# Substitutions in a minibinder against a Myxococcota STAS/SEC14 domain-containing protein

Target sequence: MHTWSLPEQVCLPRGLAAVRGSVFILYHPQQPSVERAQRECHAFRQLHGHFDSVSVLIWSGRPFPPPCAEVRSLYAEAFRSGPSVEAVAWVVDTVLGVGRSIVASISAQMFPLGAETRIFHEPFEAAGWLSARAGEGSGDVDAILDGLDALDRATPELA

Starting binder: SEEHRERVGEYLQEATEEFLEFAREKREEFEERVEERRGNLTEETLERMKERFYRFIRKARQETRQSMIRKIRRMRREAEEEEARQ

Computed backbone of the complex, before any changes:
């Protein structure tokens, strides 16, 4: 059982995005800028035609202020104009982090109402949840973990 | 196969719980260090302590993730070899 991967430039490991199976992975160690969000949204739209549906994993490696309204609008448009989003896993480091109600509010602004959304404390939990799902929005757990590793390695050490 | 997925799920759950317990223990140690310095803690010092803590956990998570990937891929190869013999 193999999952097809998109060309590497769509899934650049240099901190932009990763695609593993039908899971689109974002890593935000800091509040995403408009420019970063535009590039991530472009990458997401390129999944159109490759999958009927996908899952999204958003890993916030550290606490930061919520994305600004313009950034939230960019994601909202992208996640409604690419492949269908069936599941969303937010990974929020809550050691010193943002409250769950804030994450839920942001998620409702960014994703269609039909997407099942969950919030986790560690990316391992999110990878397990997404890999256990049936259907096109799933992926092998080791592939998801590899995508998280690639994004983590590509992201500069936080100062 | 379904058996393989169950074995991977069990391993992942166990390894994840182990990491969560480790992280909780280190968080408690961190909180104790902060409390011990109450009254002598500047905003700058607290931020540096937080940075060291996040960096430590990030490295531990990286090591755990890499170990999980290697183990799961080995489990898949073994399952595929058994399936091929059938």
């Amino acid at each position: 059982m193999h999952t097809w991967s998109l060309p590497e430039q769509v899934c650049l490991p240099r901190g932009l995005a990763a695609v593993r199976g039908s899971v689109f992975i974002l890593y935000h160690p800091q509040q995403p800028s408009v420019e970063r969000a535009q590039r991530e949204c472009h990458a997401f739209r390129q999944l159109h035609g490759h999958f009927d549906s996908v899952s999204v994993l958003i890993w916030s490696g550290r606490p930061f202020p919520p994305p600004c309204a313009e950034v939230r609008s960019l994601y909202a448009e992208a996640f409604r104009s690419g492949p269908s989003v069936e599941a969303v896993a937010w990974v929020v480091d809550t050691v010193l982090g943002v409250g769950r109600s804030i994450v839920a509010s942001i998620s409702a602004q960014m994703f269609p109402l039909g997407a099942e959304t969950r919030i986790f404390h560690e990316p391992f939990e999110a990878a397990g949840w997404l890999s256990a799902r049936a259907g096109e929005g799933s992926g092998d757990v080791d592939a998801i973990l590899d995508g998280l590793d690639a994004l983590d390695r590509a992201t500069p050490e936080l100062a | 196969s379904e058996e393989h997925r169950e074995r991977v799920g069990e391993y992942l759950q166990e390894a994840t719980e182990e990491f969560l317990e480790f992280a909780r223990e280190k968080r408690e140690e961190f909180e104790e260090r902060v409390e011990e310095r109450r009254g002598n803690l500047t905003e700058e010092t607290l931020e540096r302590m937080k940075e060291r803590f996040y960096r430590f956990i990030r490295k531990a998570r990286q090591e755990t993730r890499q170990s999980m990937i290697r183990k799961i891929r080995r489990m898949r190869r073994e399952a595929e070899e058994e399936e091929a013999r059938q």

All structures were computed, and every reported effect rests on a predicted interface score rather than a measurement.

## Trial 1: Tyr54Leu

Tyr54Leu was predicted to destabilize the complex. On the binder's second helix, Tyr54 had packed against target Arg62, Pro63 and Leu96. The smaller leucine missed Pro63, and binder Leu12 also lost target Val141. Reduced packing may explain the loss in this background. The starting design remained the incumbent.

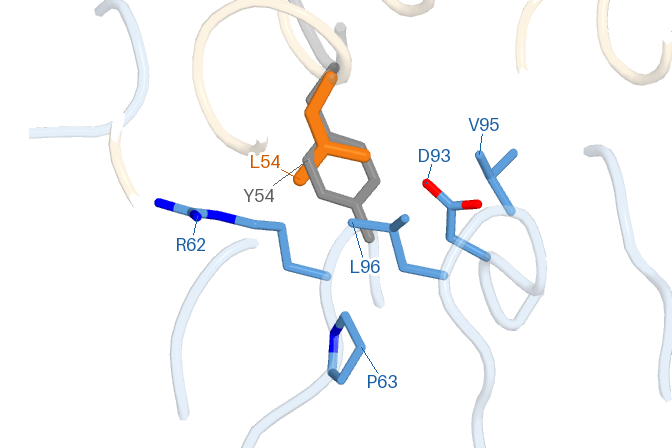
Tyr54Leu near target Arg62, Pro63 and Leu96, with the old side chain gray, the new one orange and target residues blue. Dashes in these pictures mark polar contacts in a single prediction; some don't hold up in repeat predictions, and the text doesn't count them.

## Trial 2: Glu51Gln + Arg55Met + Ile69Thr

Glu51Gln + Arg55Met + Ile69Thr gave a large predicted loss. On the second helix, neutral Gln51 gave up the salt bridge to target Arg62, and Met55 lost a marginal contact. Thr69, smaller and more polar than isoleucine, no longer packed against target Leu145 and Asp146. Binder Met68 also lost Leu145. No single substitution could be blamed.

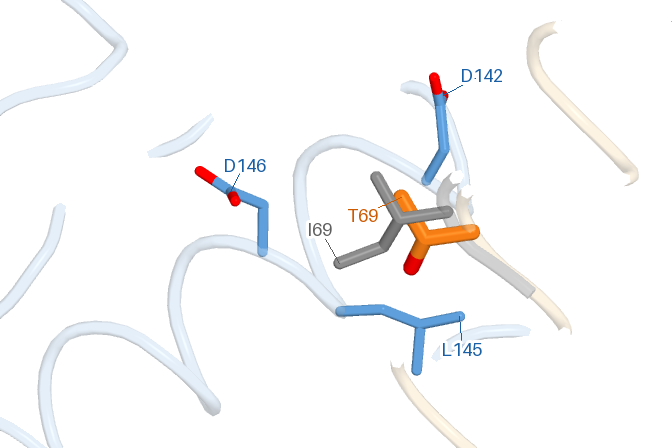
Ile69Thr beside target Asp142, Leu145 and Asp146.

## Trial 3: Arg76Phe

With Arg76Phe, predicted binding was much weaker. Arg76, late in the second helix, had formed a salt bridge with target Asp142, which an uncharged ring cannot do. The variant could not be placed reliably on the target, so the importance of that charge pair was an inference.

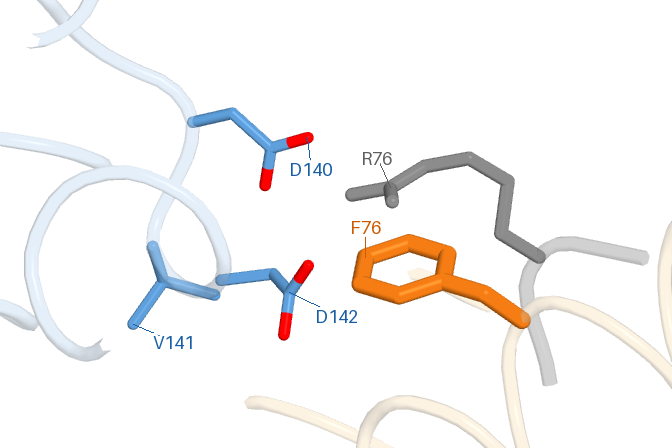
Arg76Phe near target Asp140, Val141 and Asp142.

## Trial 4: Leu12Phe + Arg61His + Ile72Leu

Leu12Phe + Arg61His + Ile72Leu was far inferior by the score. Binder Leu12 and Ile72 had both touched target Val141. Arg61, midway along the second helix, had lain against target Trp59, Pro123 and Phe124 while pairing with Glu122. Histidine is shorter and mostly neutral, but with three changes and an uncertain binding mode, the cause stayed open.

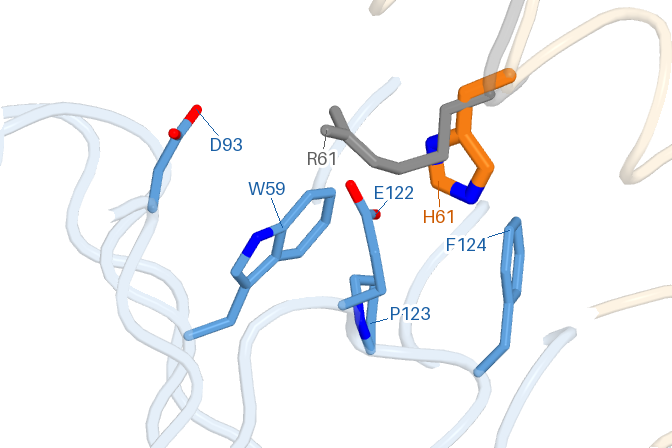
Arg61His, overlaid on the earlier design's pose, near target Trp59, Glu122 and Phe124.

## Trial 5: Arg58Gln

Arg58Gln was expected to hurt badly. From the second helix, Arg58 had hydrogen-bonded to the backbone of target Asp152 and Thr155 and formed a salt bridge with Asp152. Glutamine only grazed target Tyr27 and Trp59, probably lacking the reach and charge for that network. Binder Tyr54 gained a hydrogen bond to target Gly61 but lost Leu96.

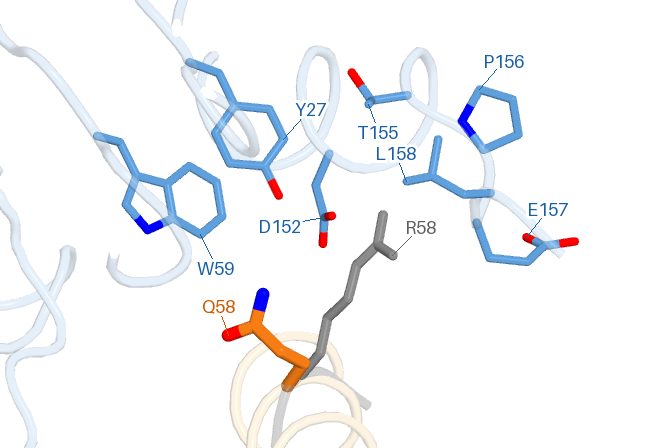
Arg58Gln among target Tyr27, Trp59, Asp152 and Thr155.

## Trial 6: Leu20Ala + Tyr54His + Arg61Glu

Leu20Ala + Tyr54His + Arg61Glu was predicted to destabilize the complex severely. No dependable arrangement emerged. Ala20 shortened a first-helix side chain that had rested on target Glu122, and His54 offered a smaller ring. Glu61 replaced the positive partner of Glu122 with a like charge, a plausible but unisolated cause.

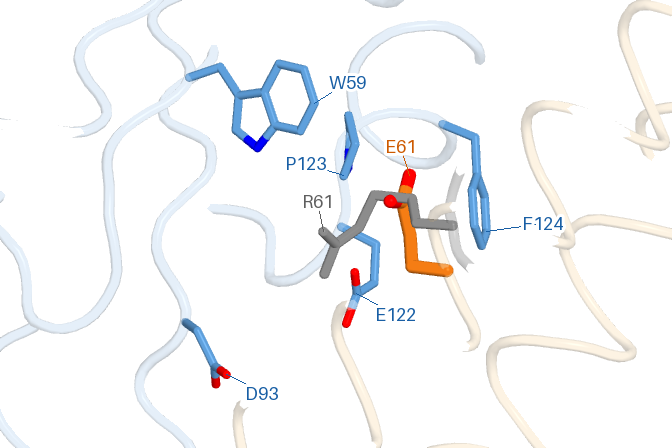
Arg61Glu near target Asp93, Glu122 and Phe124.

## Trial 7: Lys50Glu + Arg58Gln + Arg61Lys

Lys50Glu + Arg58Gln + Arg61Lys produced a large predicted loss. The binder's position was unresolved. Its Lys50 had packed against target Leu96, and Lys61 kept the charge but not arginine's flat guanidinium group. Since Arg58Gln alone had been very costly, this trial could not show whether lysine would serve at 61.

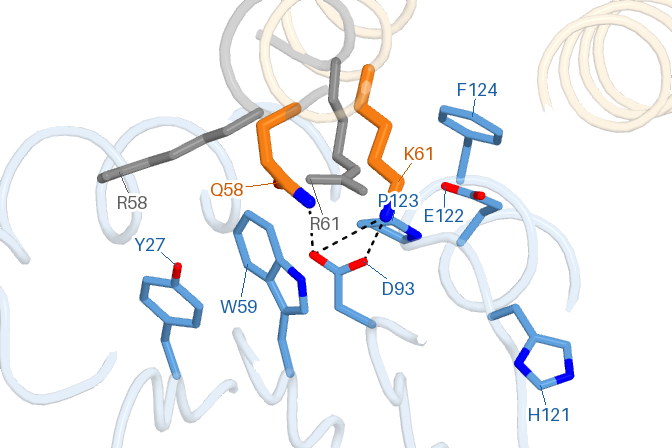
Arg61Lys and Arg58Gln near target Tyr27, Trp59 and Glu122.

## Trial 8: Arg27Met + Arg61Leu + Arg76His

For Arg27Met + Arg61Leu + Arg76His, predicted binding was far weaker. The complex was too uncertain to read new contacts. The three arginines had supplied, respectively, a hydrogen bond to the backbone of target Val95 and salt bridges to target Glu122 and Asp142. Their separate contributions could not be distinguished.

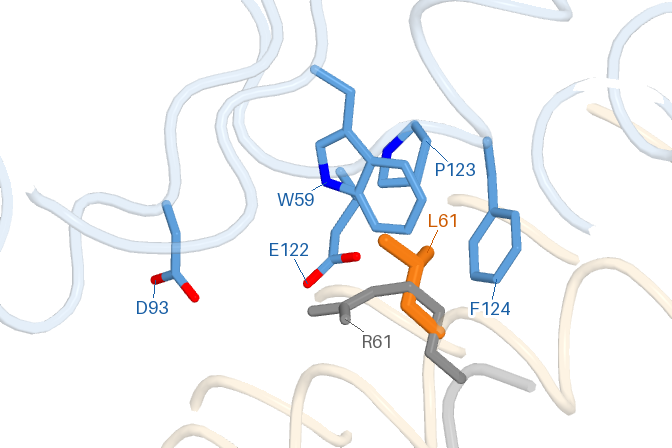
Arg61Leu, superimposed on the earlier design's pose, beside target Trp59, Glu122 and Phe124.

## Trial 9: Phe19Asn

Phe19Asn was expected to hurt severely. On the first helix, Phe19 had packed against target Glu122 and Phe124. A small polar amide presumably could not cover the same surface, although the variant yielded no trustworthy geometry to confirm this.

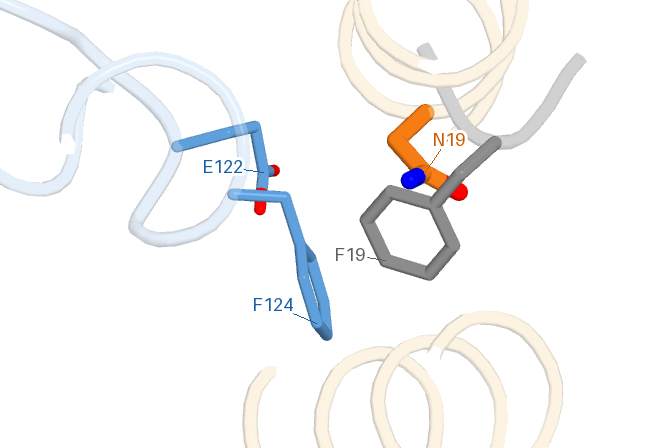
Phe19Asn beside target Glu122 and Phe124.

## Trial 10: Arg61Leu

Arg61Leu alone was far inferior by the score. Again the binder had no reliable placement. Leucine is hydrophobic but cannot pair with target Glu122 or reach as far along Trp59, Pro123 and Phe124. The site seemed to need both length and charge, and this substitution could by itself account for trial 8.

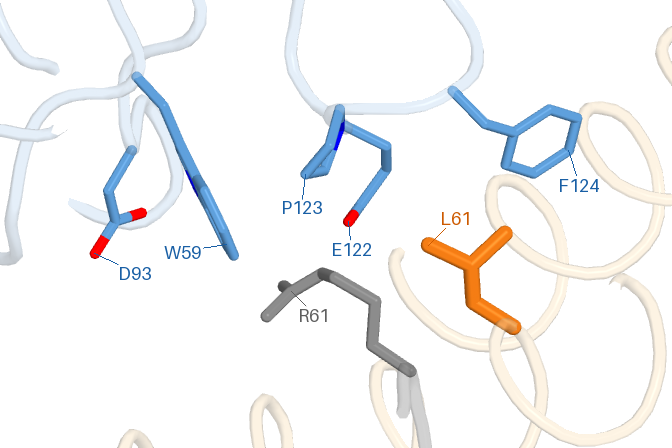
Arg61Leu among target Trp59, Glu122, Pro123 and Phe124.

## Trial 11: Arg65Met

Arg65Met was predicted to stabilize the complex and became the incumbent. On the second helix, Arg65 had formed salt bridges with target Asp149 and Asp152 while lying against Phe124, Leu145 and Leu148. Methionine gave up the bridges, kept that hydrophobic packing and added target Pro123. This greasy patch probably suited an uncharged side chain better. Elsewhere, binder Arg55 paired with target Glu157, and binder Tyr54 left target Pro63 and Leu96.

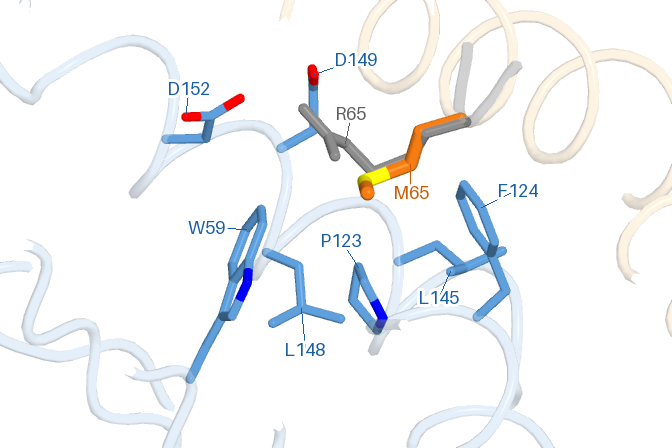
Arg65Met among target Pro123, Phe124, Leu145, Leu148 and Asp149.

## Trial 12: Tyr54His

Tyr54His left the score essentially unchanged, and Tyr54 was kept. In the new incumbent it packed only against target Arg62, which histidine merely brushed. Binder Arg55 also lost its bridge to target Glu157. Position 54 apparently had little left to lose.

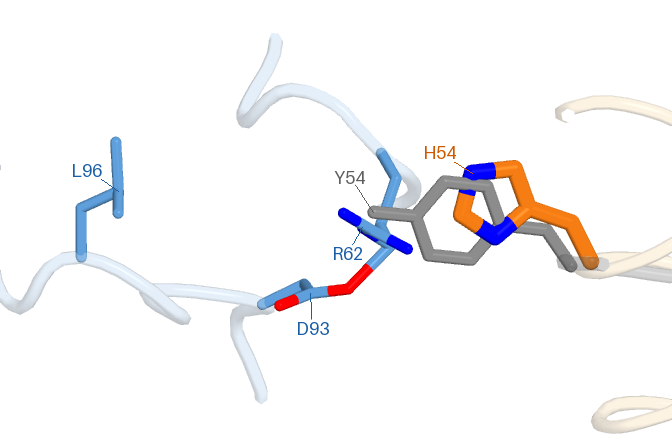
Tyr54His near target Arg62, Asp93 and Leu96.

## Trial 13: Leu20Asn

Predicted binding held steady with Leu20Asn, which was not adopted. Leucine's packing on target Glu122 dwindled to glancing contacts with Glu122 and Glu125, while binder Thr16 picked up Glu125. This acidic edge did not seem to require a hydrophobic partner.

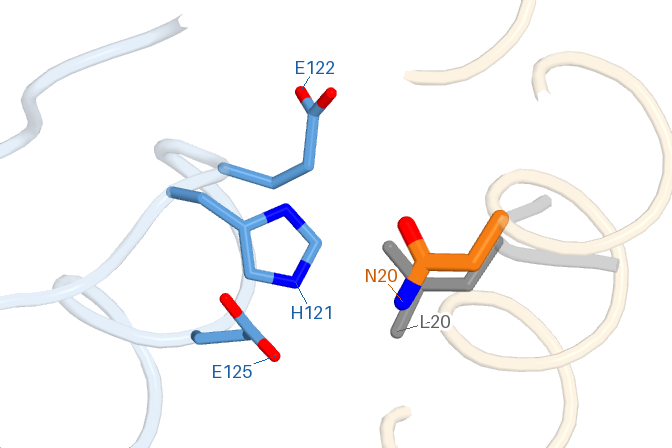
Leu20Asn beside target Glu122 and Glu125.

## Trial 14: Leu12Tyr + Leu20Lys + Arg55Gln

Leu12Tyr + Leu20Lys + Arg55Gln gave a predicted gain, and all three joined Met65 in the incumbent. On the first helix, Leu12 had only skimmed target Phe124, Gly128, Val141 and Leu145. The larger tyrosine packed against all four and hydrogen-bonded to the Phe124 backbone. Lys20 traded packing on target Glu122 for a salt bridge with Glu125, while Gln55 gave up the bridge to target Glu157. Better filling and charge pairing were both plausible causes, but neither was isolated.

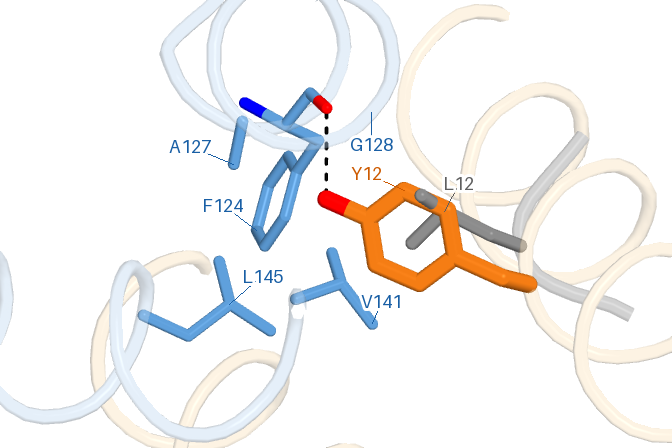
Leu12Tyr among target Phe124, Gly128, Val141 and Leu145.

## Trial 15: Tyr54Glu

Tyr54Glu was neither superior nor inferior by the score, so the incumbent stood. Glu54 added a salt bridge to the existing packing on target Arg62, but binder Glu51 lost its own, suggesting a simple exchange. Binder Arg27 also came near the like-charged Arg62, and binder Lys59 lost its bridge to target Glu157.

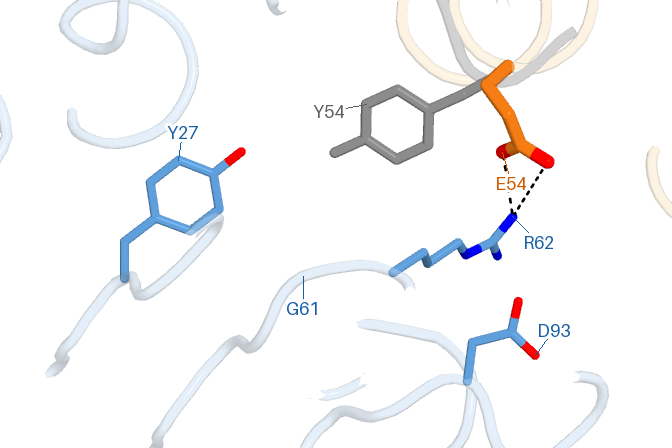
Tyr54Glu near target Gly61, Arg62 and Asp93.

## Trial 16: Glu51Trp

Glu51Trp was expected neither to help nor to hurt, and was set aside. Tryptophan kept glutamate's packing on target Leu158 but dropped the salt bridge to Arg62. Either that bridge was worth little or the larger ring compensated.

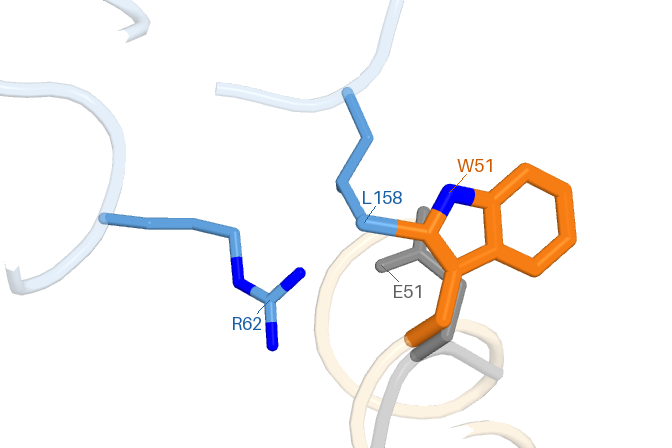
Glu51Trp beside target Arg62 and Leu158.

## Trial 17: Met68Ile

Met68Ile brought no clear predicted change, and Met68 stayed. Both side chains packed from the second helix against target Phe124 and Leu145, suggesting that hydrophobic cover mattered more here than exact shape.

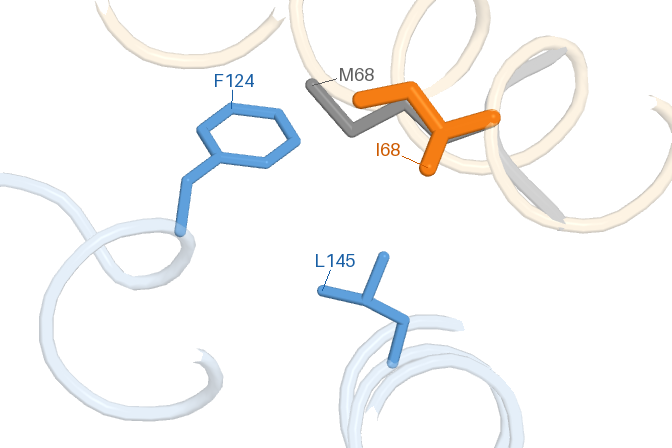
Met68Ile against target Phe124 and Leu145.

## Trial 18: Glu51Tyr

With Glu51Tyr, predicted binding was about the same, and the incumbent was retained. Tyrosine hydrogen-bonded to the backbone of target Leu158 and packed against Leu158 and Ala159. These additions may have been offset by the loss of two salt bridges, from binder Glu51 to target Arg62 and from binder Lys59 to target Glu157.

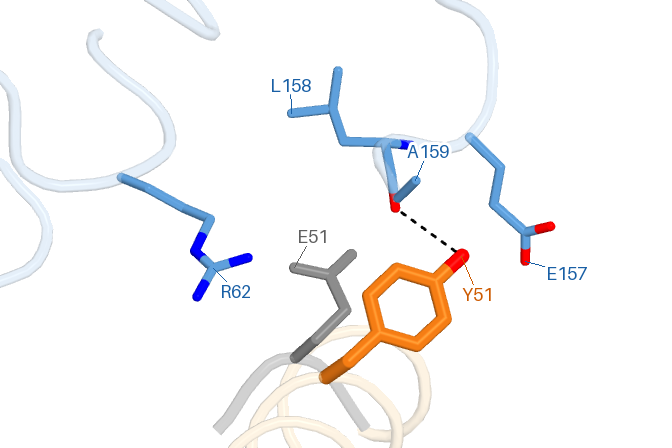
Glu51Tyr near target Arg62, Leu158 and Ala159.

## Final design

The best design was that of trial 14, carrying Leu12Tyr + Leu20Lys + Arg55Gln + Arg65Met. It was superior to the start by the score, and its interface was modelled with confidence.

Final binder: SEEHRERVGEYYQEATEEFKEFAREKREEFEERVEERRGNLTEETLERMKERFYQFIRKARQETMQSMIRKIRRMRREAEEEEARQ

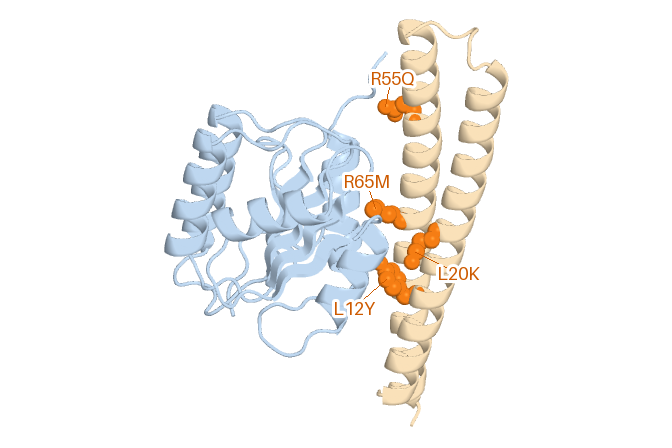
The whole final complex, with the target pale blue, the binder pale orange and side chains differing from the start as orange spheres.

## What the target wanted

The predictions favored hydrophobic cover over target Phe124, Leu145 and Leu148: binder Phe19, methionine over arginine at 65, and methionine or isoleucine at 68. Binder Ile69 and Tyr12 extended this cover, and Lys20 paired with target Glu125, though none was tested alone.

Around that patch, they favored binder arginines facing target acids: Arg58 at Asp152 and the nearby backbone, Arg61 at Glu122 and Asp93, and Arg76 at Asp142. Removing any of these arginines, or putting a small polar residue at 19, was the thing to avoid, as each such substitution brought a large predicted loss.

Binder position 51 accepted large aromatics. Position 54 accepted histidine or glutamate once Met65 was present, although leucine had been inferior earlier. At both sites, new hydrogen bonds or salt bridges came at the expense of others and gave no predicted gain.